The target is the chaperone NapD from Azospirillaceae.

Target sequence: MTAPPTRPDTAAGELHIASLLVQVRPDREAAVRTALAAMPGTEIALQERAKMVVTLEGPDEGWIAGRMSDIQHLDGVLAALLVFHHAGPAEAGAI

Starting nanobody, numbered sequentially along its chain: QVQLVESGGGSVQAGGSLRLSCAASGSTFRIYQMGWFRQAPGKEREGVAALLRGGGSTYYANSVKGRFTVSLDNAKNTVYLQMNSLKPEDTALYYCAAARYVLSLEPEESDYNYWGQGTQVTVSA

All structures and binding effects described here are computed predictions, not measurements.

The first variant swaps glycine 54 to serine in the binder's CDR2 and ranks about level with the starting design. Gly54 only grazes target Ala92, whereas the serine rests against target Ile17 in a shifted pose, and binder Arg100 gains a hydrogen bond to the backbone of target Ala45. These contacts bring no net benefit, and the starting design remains the running best.

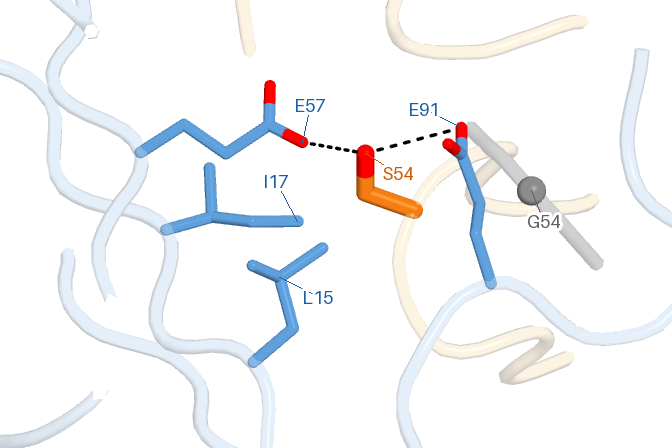
Glycine 54 to serine near target Leu15, Ile17 and Glu57, with the old binder laid onto the new pose, the old side chain gray, the new one orange and target residues blue. Only one of the repeated predictions is pictured each time, with dashes for its possible hydrogen bonds; the text counts only contacts that most of the models share.

Swapping arginine 30 to asparagine in CDR1 leaves the ranking essentially unchanged. The arginine forms a salt bridge with target Glu43, and the neutral asparagine only packs against that residue. The salt bridge therefore appears dispensable in this design, although the swap offers no gain and is not kept.

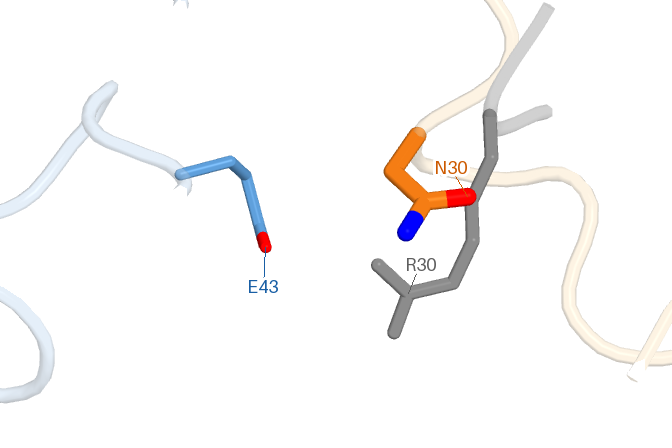
Arginine 30 to asparagine beside target Glu43.

With arginine 53 swapped to leucine in CDR2, the design ranks better. The arginine lies against target Ile17, while the leucine, in a shifted pose, meets Ile95 at the target's C-terminus. Binder Arg30 also moves its salt bridge from target Glu43 to Glu57. An aliphatic side chain plausibly suits these nonpolar neighbors better than a charged one, though the new pose may also contribute. This variant becomes the running best.

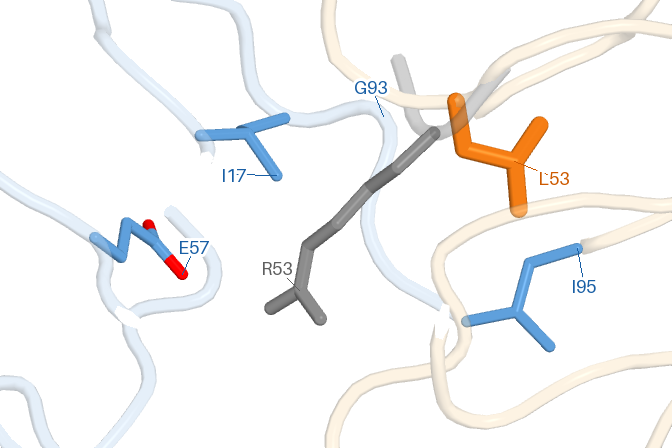
Arginine 53 to leucine with target Ile17, Glu57 and Ile95.

Isoleucine 31 to glutamate, in CDR1, is predicted to destabilize the complex greatly. Ile31 makes a hydrophobic contact with target Ile95, and the variant yields no reliable binding arrangement whose contacts could be compared. A carboxylate is likely a poor partner for that nonpolar side chain, and Ile31 stays.

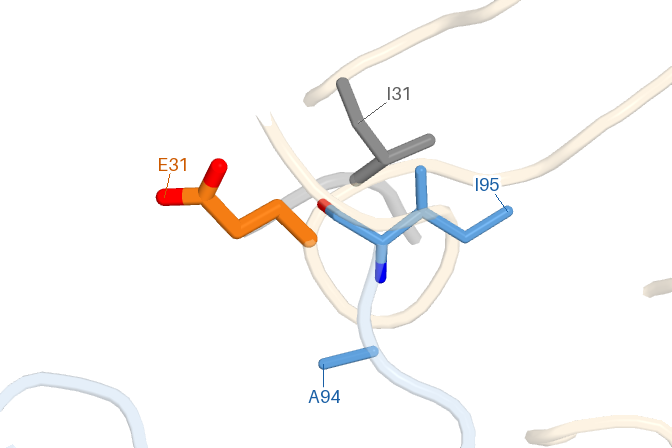
Isoleucine 31 to glutamate near target Ala94 and Ile95, with the variant laid onto the earlier pose.

The next variant pairs arginine 30 to asparagine with leucine 52 to phenylalanine in CDR2, and it ranks far worse. In the running best, Arg30 forms a salt bridge with target Glu57 and touches Ala94, while Leu52 sits against target Phe84 and His86. The variant cannot be placed on the target with confidence and is dropped. Because Asn30 was tolerated earlier, crowding by the phenylalanine is a reasonable suspicion, but Arg30 has since changed partners and either swap could be responsible.

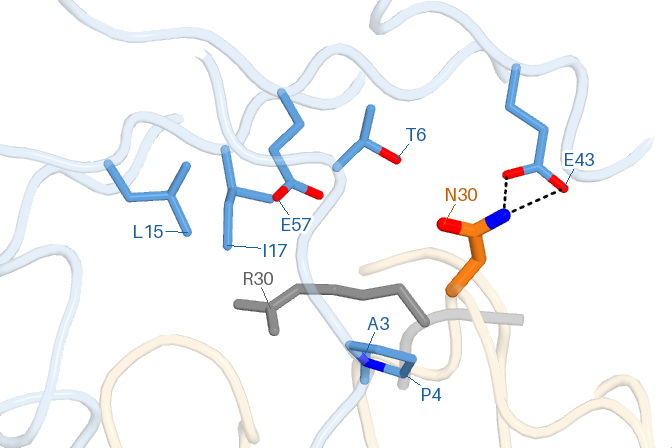
Arginine 30 to asparagine with target Ile17, Glu43 and Glu57.

Serine 104 to lysine, in CDR3, makes no appreciable difference to the ranking. Both side chains only brush target Phe84, and elsewhere binder Arg30 loses its packing against target Glu57. The position seems peripheral enough to accept a long, charged residue without profiting from it, and the running best is unchanged.

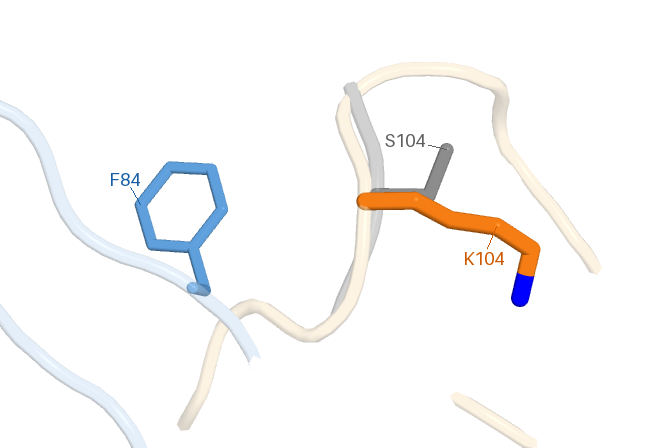
Serine 104 to lysine beside target Phe84.

A variant combining leucine 52 to isoleucine, glycine 54 to histidine and, in CDR3, asparagine 113 to aspartate is predicted to stabilize the complex greatly. Where Gly54 hardly reaches the target, His54 packs against target Leu15, Ile17 and Ala92, makes a backbone hydrogen bond with His86, and hydrogen bonds to the backbone of Pro89 and Ala90. Ile52 keeps the contact with target Phe84 but not His86, and position 113 has no lasting contact in either form. Binder Arg30 regains its salt bridge with target Glu43, and binder Tyr32 packs against Glu57.

Histidine, whose ring can both pack and hydrogen bond, is a plausible source of the gain, but no variant isolates it. All three swaps enter the running best.

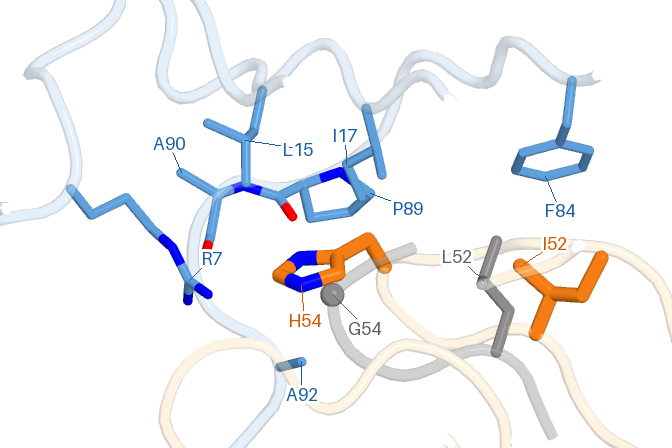
Glycine 54 to histidine and leucine 52 to isoleucine with target Leu15, Ile17, Phe84, Pro89, Ala90 and Ala92.

Glycine 55 to glutamine in CDR2, together with tyrosine 101 to arginine in CDR3, ranks far worse. Gly55 only skims target His86 and Pro89, whereas Gln55 hydrogen bonds to the backbone of target Leu15 and His86 and packs against Ile17 and Gly88. The pose shifts: binder His54 trades its bonds to target His86 and Pro89 for one to Glu57, and binder Ile52 leaves Phe84. Arg101 retains the tyrosine's contacts with target Ala45 and Val53 but loses Leu46. The new hydrogen bonds apparently do not make up for what is displaced, and neither swap is kept.

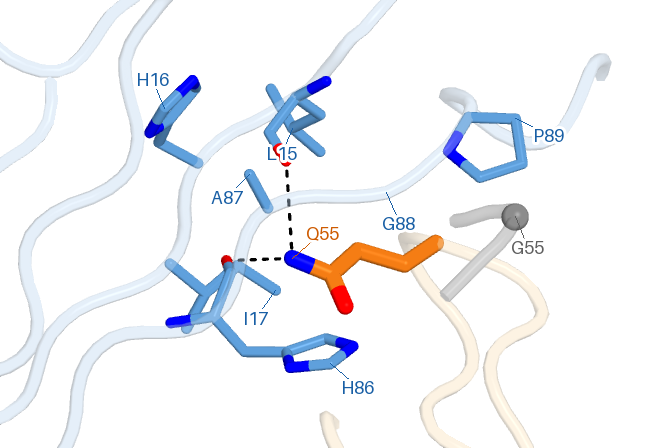
Glycine 55 to glutamine near target Leu15, Ile17, His86 and Gly88, with the old binder laid onto the new pose.

Swapping leucine 53 to arginine, histidine 54 to serine and, in CDR3, glutamate 108 to leucine also ranks far below the running best. No dependable pose emerges. The swaps remove the leucine that touches target Ile95 and the histidine ring that spans target Leu15, Ile17 and Ala92, while Glu108 has no steady contact to lose. The result fits an important role for CDR2 without separating the three swaps, and all are discarded.

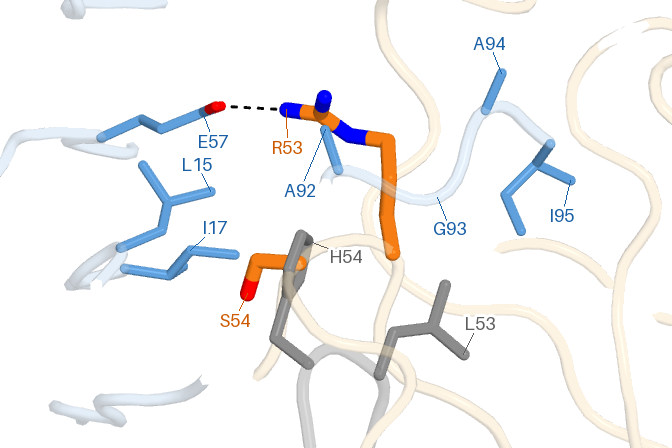
Histidine 54 to serine and leucine 53 to arginine with target Leu15, Ile17, Ala92 and Ile95.

Glycine 55 to alanine, glycine 56 to aspartate and valine 102 to leucine together are predicted to destabilize the complex severely. The two CDR2 glycines lie at the edge of target His86, and Val102 in CDR3 makes a backbone hydrogen bond with target Ser19 while packing against Phe84. The variant's placement is too uncertain to interpret. Lost backbone freedom in CDR2 or extra bulk in CDR3 could each be the cause, and the running best stands.

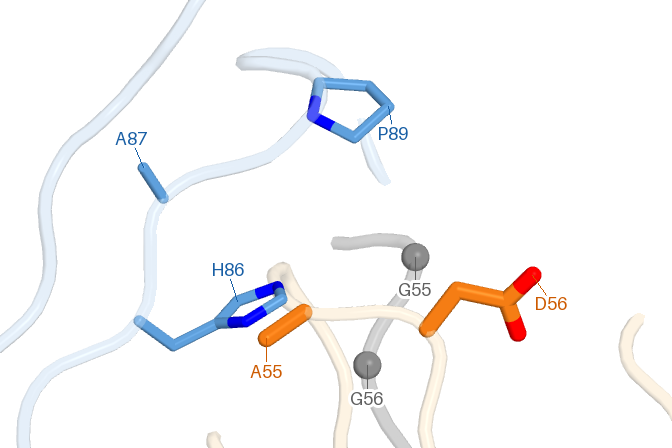
Glycine 55 to alanine and glycine 56 to aspartate near target His86, Ala87 and Pro89, with the variant laid onto the earlier pose.

When isoleucine 31 is swapped to methionine, the design ranks far worse. Ile31 by now only grazes target Ile95, and the methionine packs against it more fully. However, binder His54 loses its bond to the backbone of target Ala90, and framework Asn74 leaves target Ala92. These changes hardly account for so large a drop. Since glutamate also fares poorly here, the branched isoleucine may help shape CDR1, and it is retained.

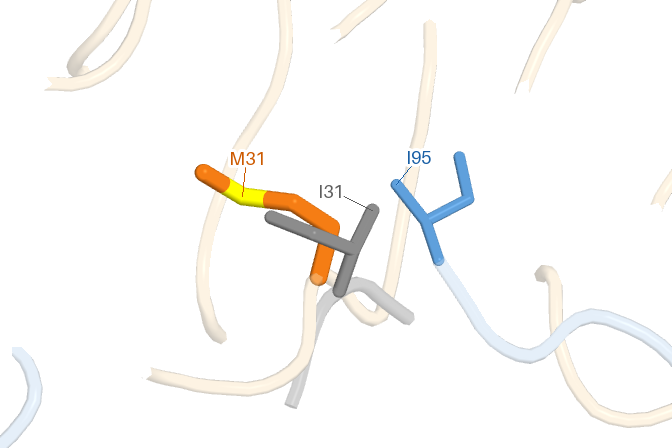
Isoleucine 31 to methionine beside target Ile95.

Phenylalanine 29 to leucine, in CDR1, ranks far worse as well. The aromatic ring lies against Pro4 and Pro5 near the target's N-terminus, whereas the leucine finds no stable partner. Binder His54 again loses its bond to the backbone of target Ala90. The swap appears to give up an interaction without supplying another, and it is not carried forward.

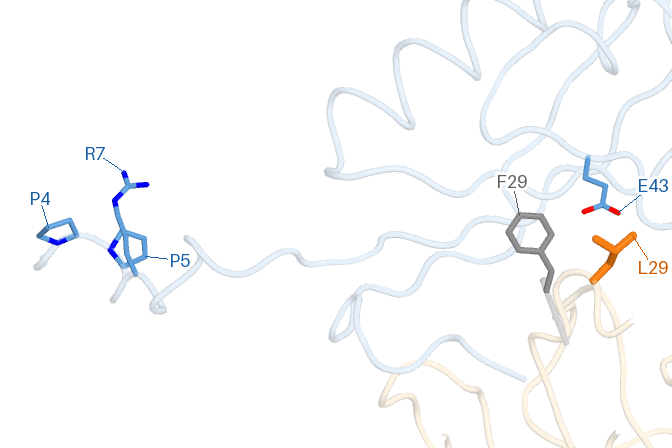
Phenylalanine 29 to leucine with target Pro4, Pro5, Arg7 and Glu43.

Phenylalanine 29 to arginine is predicted to stabilize the complex. The arginine also gives up target Pro4 and Pro5, but it forms a salt bridge with target Glu57. Binder Arg100 gains a salt bridge with target Glu43 and binder Thr28 a hydrogen bond to the backbone of Ile95, although binder His54 loses its packing against Ala92. The comparison with leucine suggests that the proline contacts can be spared when a long, positive side chain reaches the target's glutamates instead. Arg29 joins the running best.

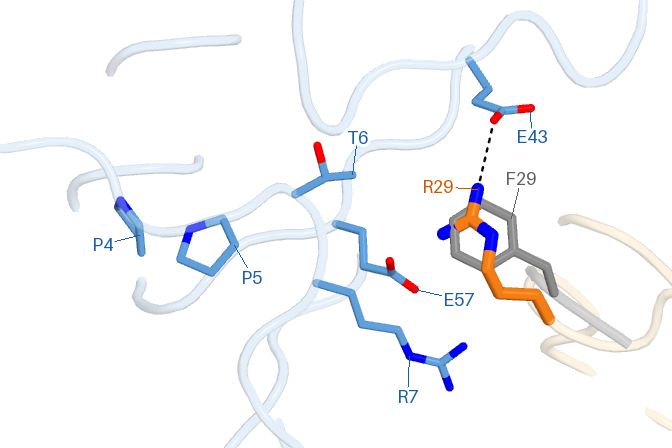
Phenylalanine 29 to arginine with target Pro4, Pro5, Glu43 and Glu57.

Swapping glycine 56 to serine sends the design far down the ranking. Gly56 makes a backbone hydrogen bond with target His86, which the serine scarcely contacts. Binder His54 loses its bonds to target His86 and Pro89, and binder Tyr32 its packing against Glu57, although binder Ile52 now touches His86. The loop probably needs a backbone conformation or a close approach that glycine permits, so Gly56 stays.

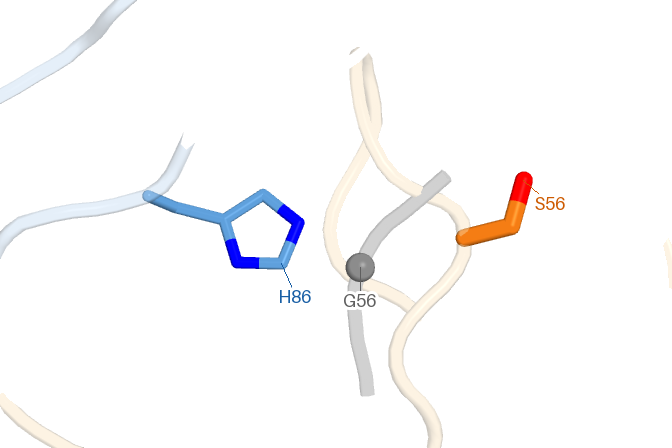
Glycine 56 to serine beside target His86.

The variant with valine 102 swapped to tyrosine is predicted to destabilize the complex greatly. Val102 combines a backbone bond to target Ser19 with packing against Phe84, and with tyrosine no credible pose is found. A large ring may not fit where the binder's backbone comes so close to the target strand, which would also agree with the earlier variant containing Leu102. The valine is kept.

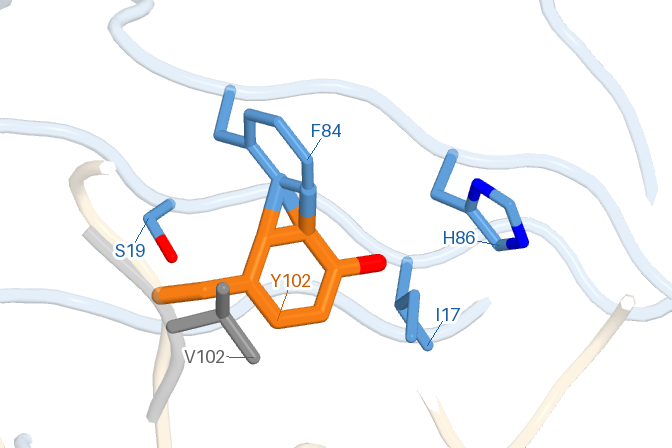
Valine 102 to tyrosine with target Ile17, Ser19, Phe84 and His86.

Tyrosine 101 to histidine ranks worse. The tyrosine covers Ala45, Leu46 and Val53 on the target's strands, while the smaller, more polar histidine misses Leu46, as Arg101 did. This hydrophobic patch seems to prefer the broader aromatic ring, and Tyr101 remains in the running best.

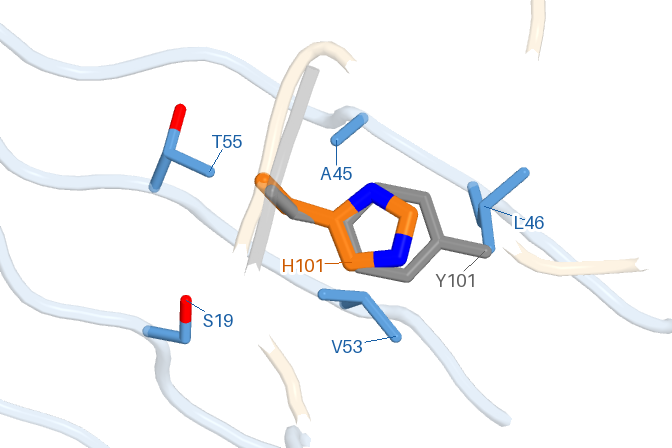
Tyrosine 101 to histidine with target Ala45, Leu46 and Val53.

Threonine 28 to methionine in CDR1, combined with glutamate 108 to aspartate, ranks better. Met28 keeps the threonine's packing against target Ile95 but not its hydrogen bond to that residue's backbone. Position 108 makes no persistent contact before or after, and binder Asn74 loses target Ala92. Methionine may suit the nonpolar Ile95, but the contacts do not explain the gain or show which swap provides it. Both are carried forward.

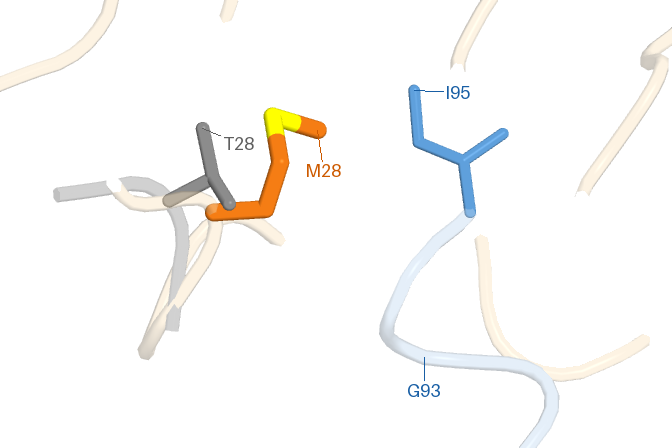
Threonine 28 to methionine near target Gly93 and Ile95.

Leucine 53 to lysine with histidine 54 to leucine is predicted to destabilize the complex. Position 53 touches the target only lightly in either form. Leu54 packs against target Leu15, Ile17, His86 and Gly88 and keeps the backbone bond to His86, but it lacks the histidine's contact with Ala92 and its hydrogen bond to the backbone of Pro89. Binder Arg30 also loses its packing against target Glu57. Packing alone may not replace the polar ring, though the lysine could share the cost. Neither swap is kept.

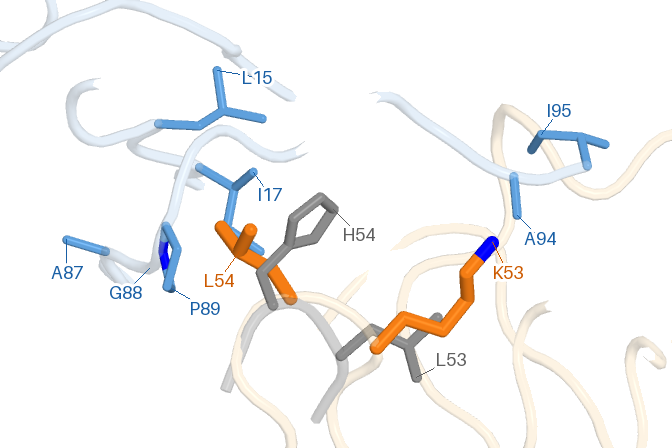
Histidine 54 to leucine and leucine 53 to lysine with target Leu15, Ile17, Gly88, Pro89 and Ile95.

The best design overall carries Met28, Arg29, Ile52, Leu53, His54, Asp108 and Asp113. It ranks far better than the starting nanobody, and its interface is predicted with confidence.

Final sequence: QVQLVESGGGSVQAGGSLRLSCAASGSMRRIYQMGWFRQAPGKEREGVAALILHGGSTYYANSVKGRFTVSLDNAKNTVYLQMNSLKPEDTALYYCAAARYVLSLEPDESDYDYWGQGTQVTVSA

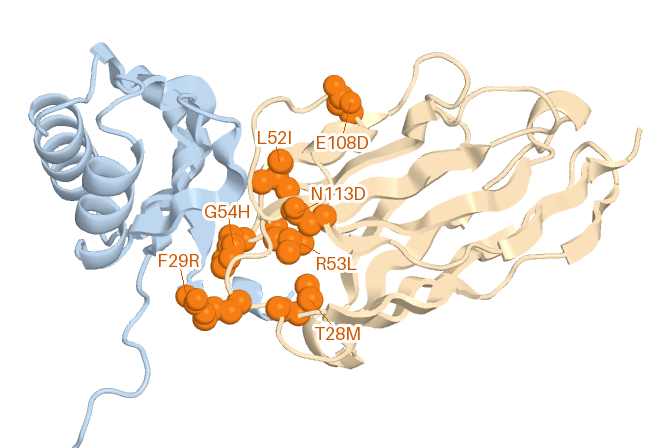
The final complex, with the target pale blue, the binder pale orange and side chains that differ from the start shown as orange spheres.

The predictions favor a binder that matches both the acidic and the hydrophobic parts of NapD's strands. Target Glu43 and Glu57 suit long, positive side chains: in the final model, binder Arg29, Arg30 and Arg100 all form salt bridges with Glu43, while binder Tyr32 hydrogen bonds to Glu57 and packs against Ile17 and Thr55. The patch of target Ala45, Leu46 and Val53 favors a broad aromatic ring at binder position 101, with binder Leu103 also touching Val53. Target Phe84 is met by the compact, branched binder residues Ile52 and Val102, the latter making a backbone bond with Ser19.

In CDR2, the favored designs have leucine at 53 and histidine at 54, where the ring packs against target Leu15 and Ala92 and hydrogen bonds to the backbone of Pro89. Nonpolar binder residues, Met28 and framework Leu72, lie against target Ile95. The predictions argue against replacing binder Ile31 or Gly56, enlarging Val102, putting a smaller or charged residue at 101, or removing Phe29 without supplying a new interaction. With less certainty, because those swaps come only in combination, they also disfavor a side chain at 55, a bulky ring at 52 and the loss of His54.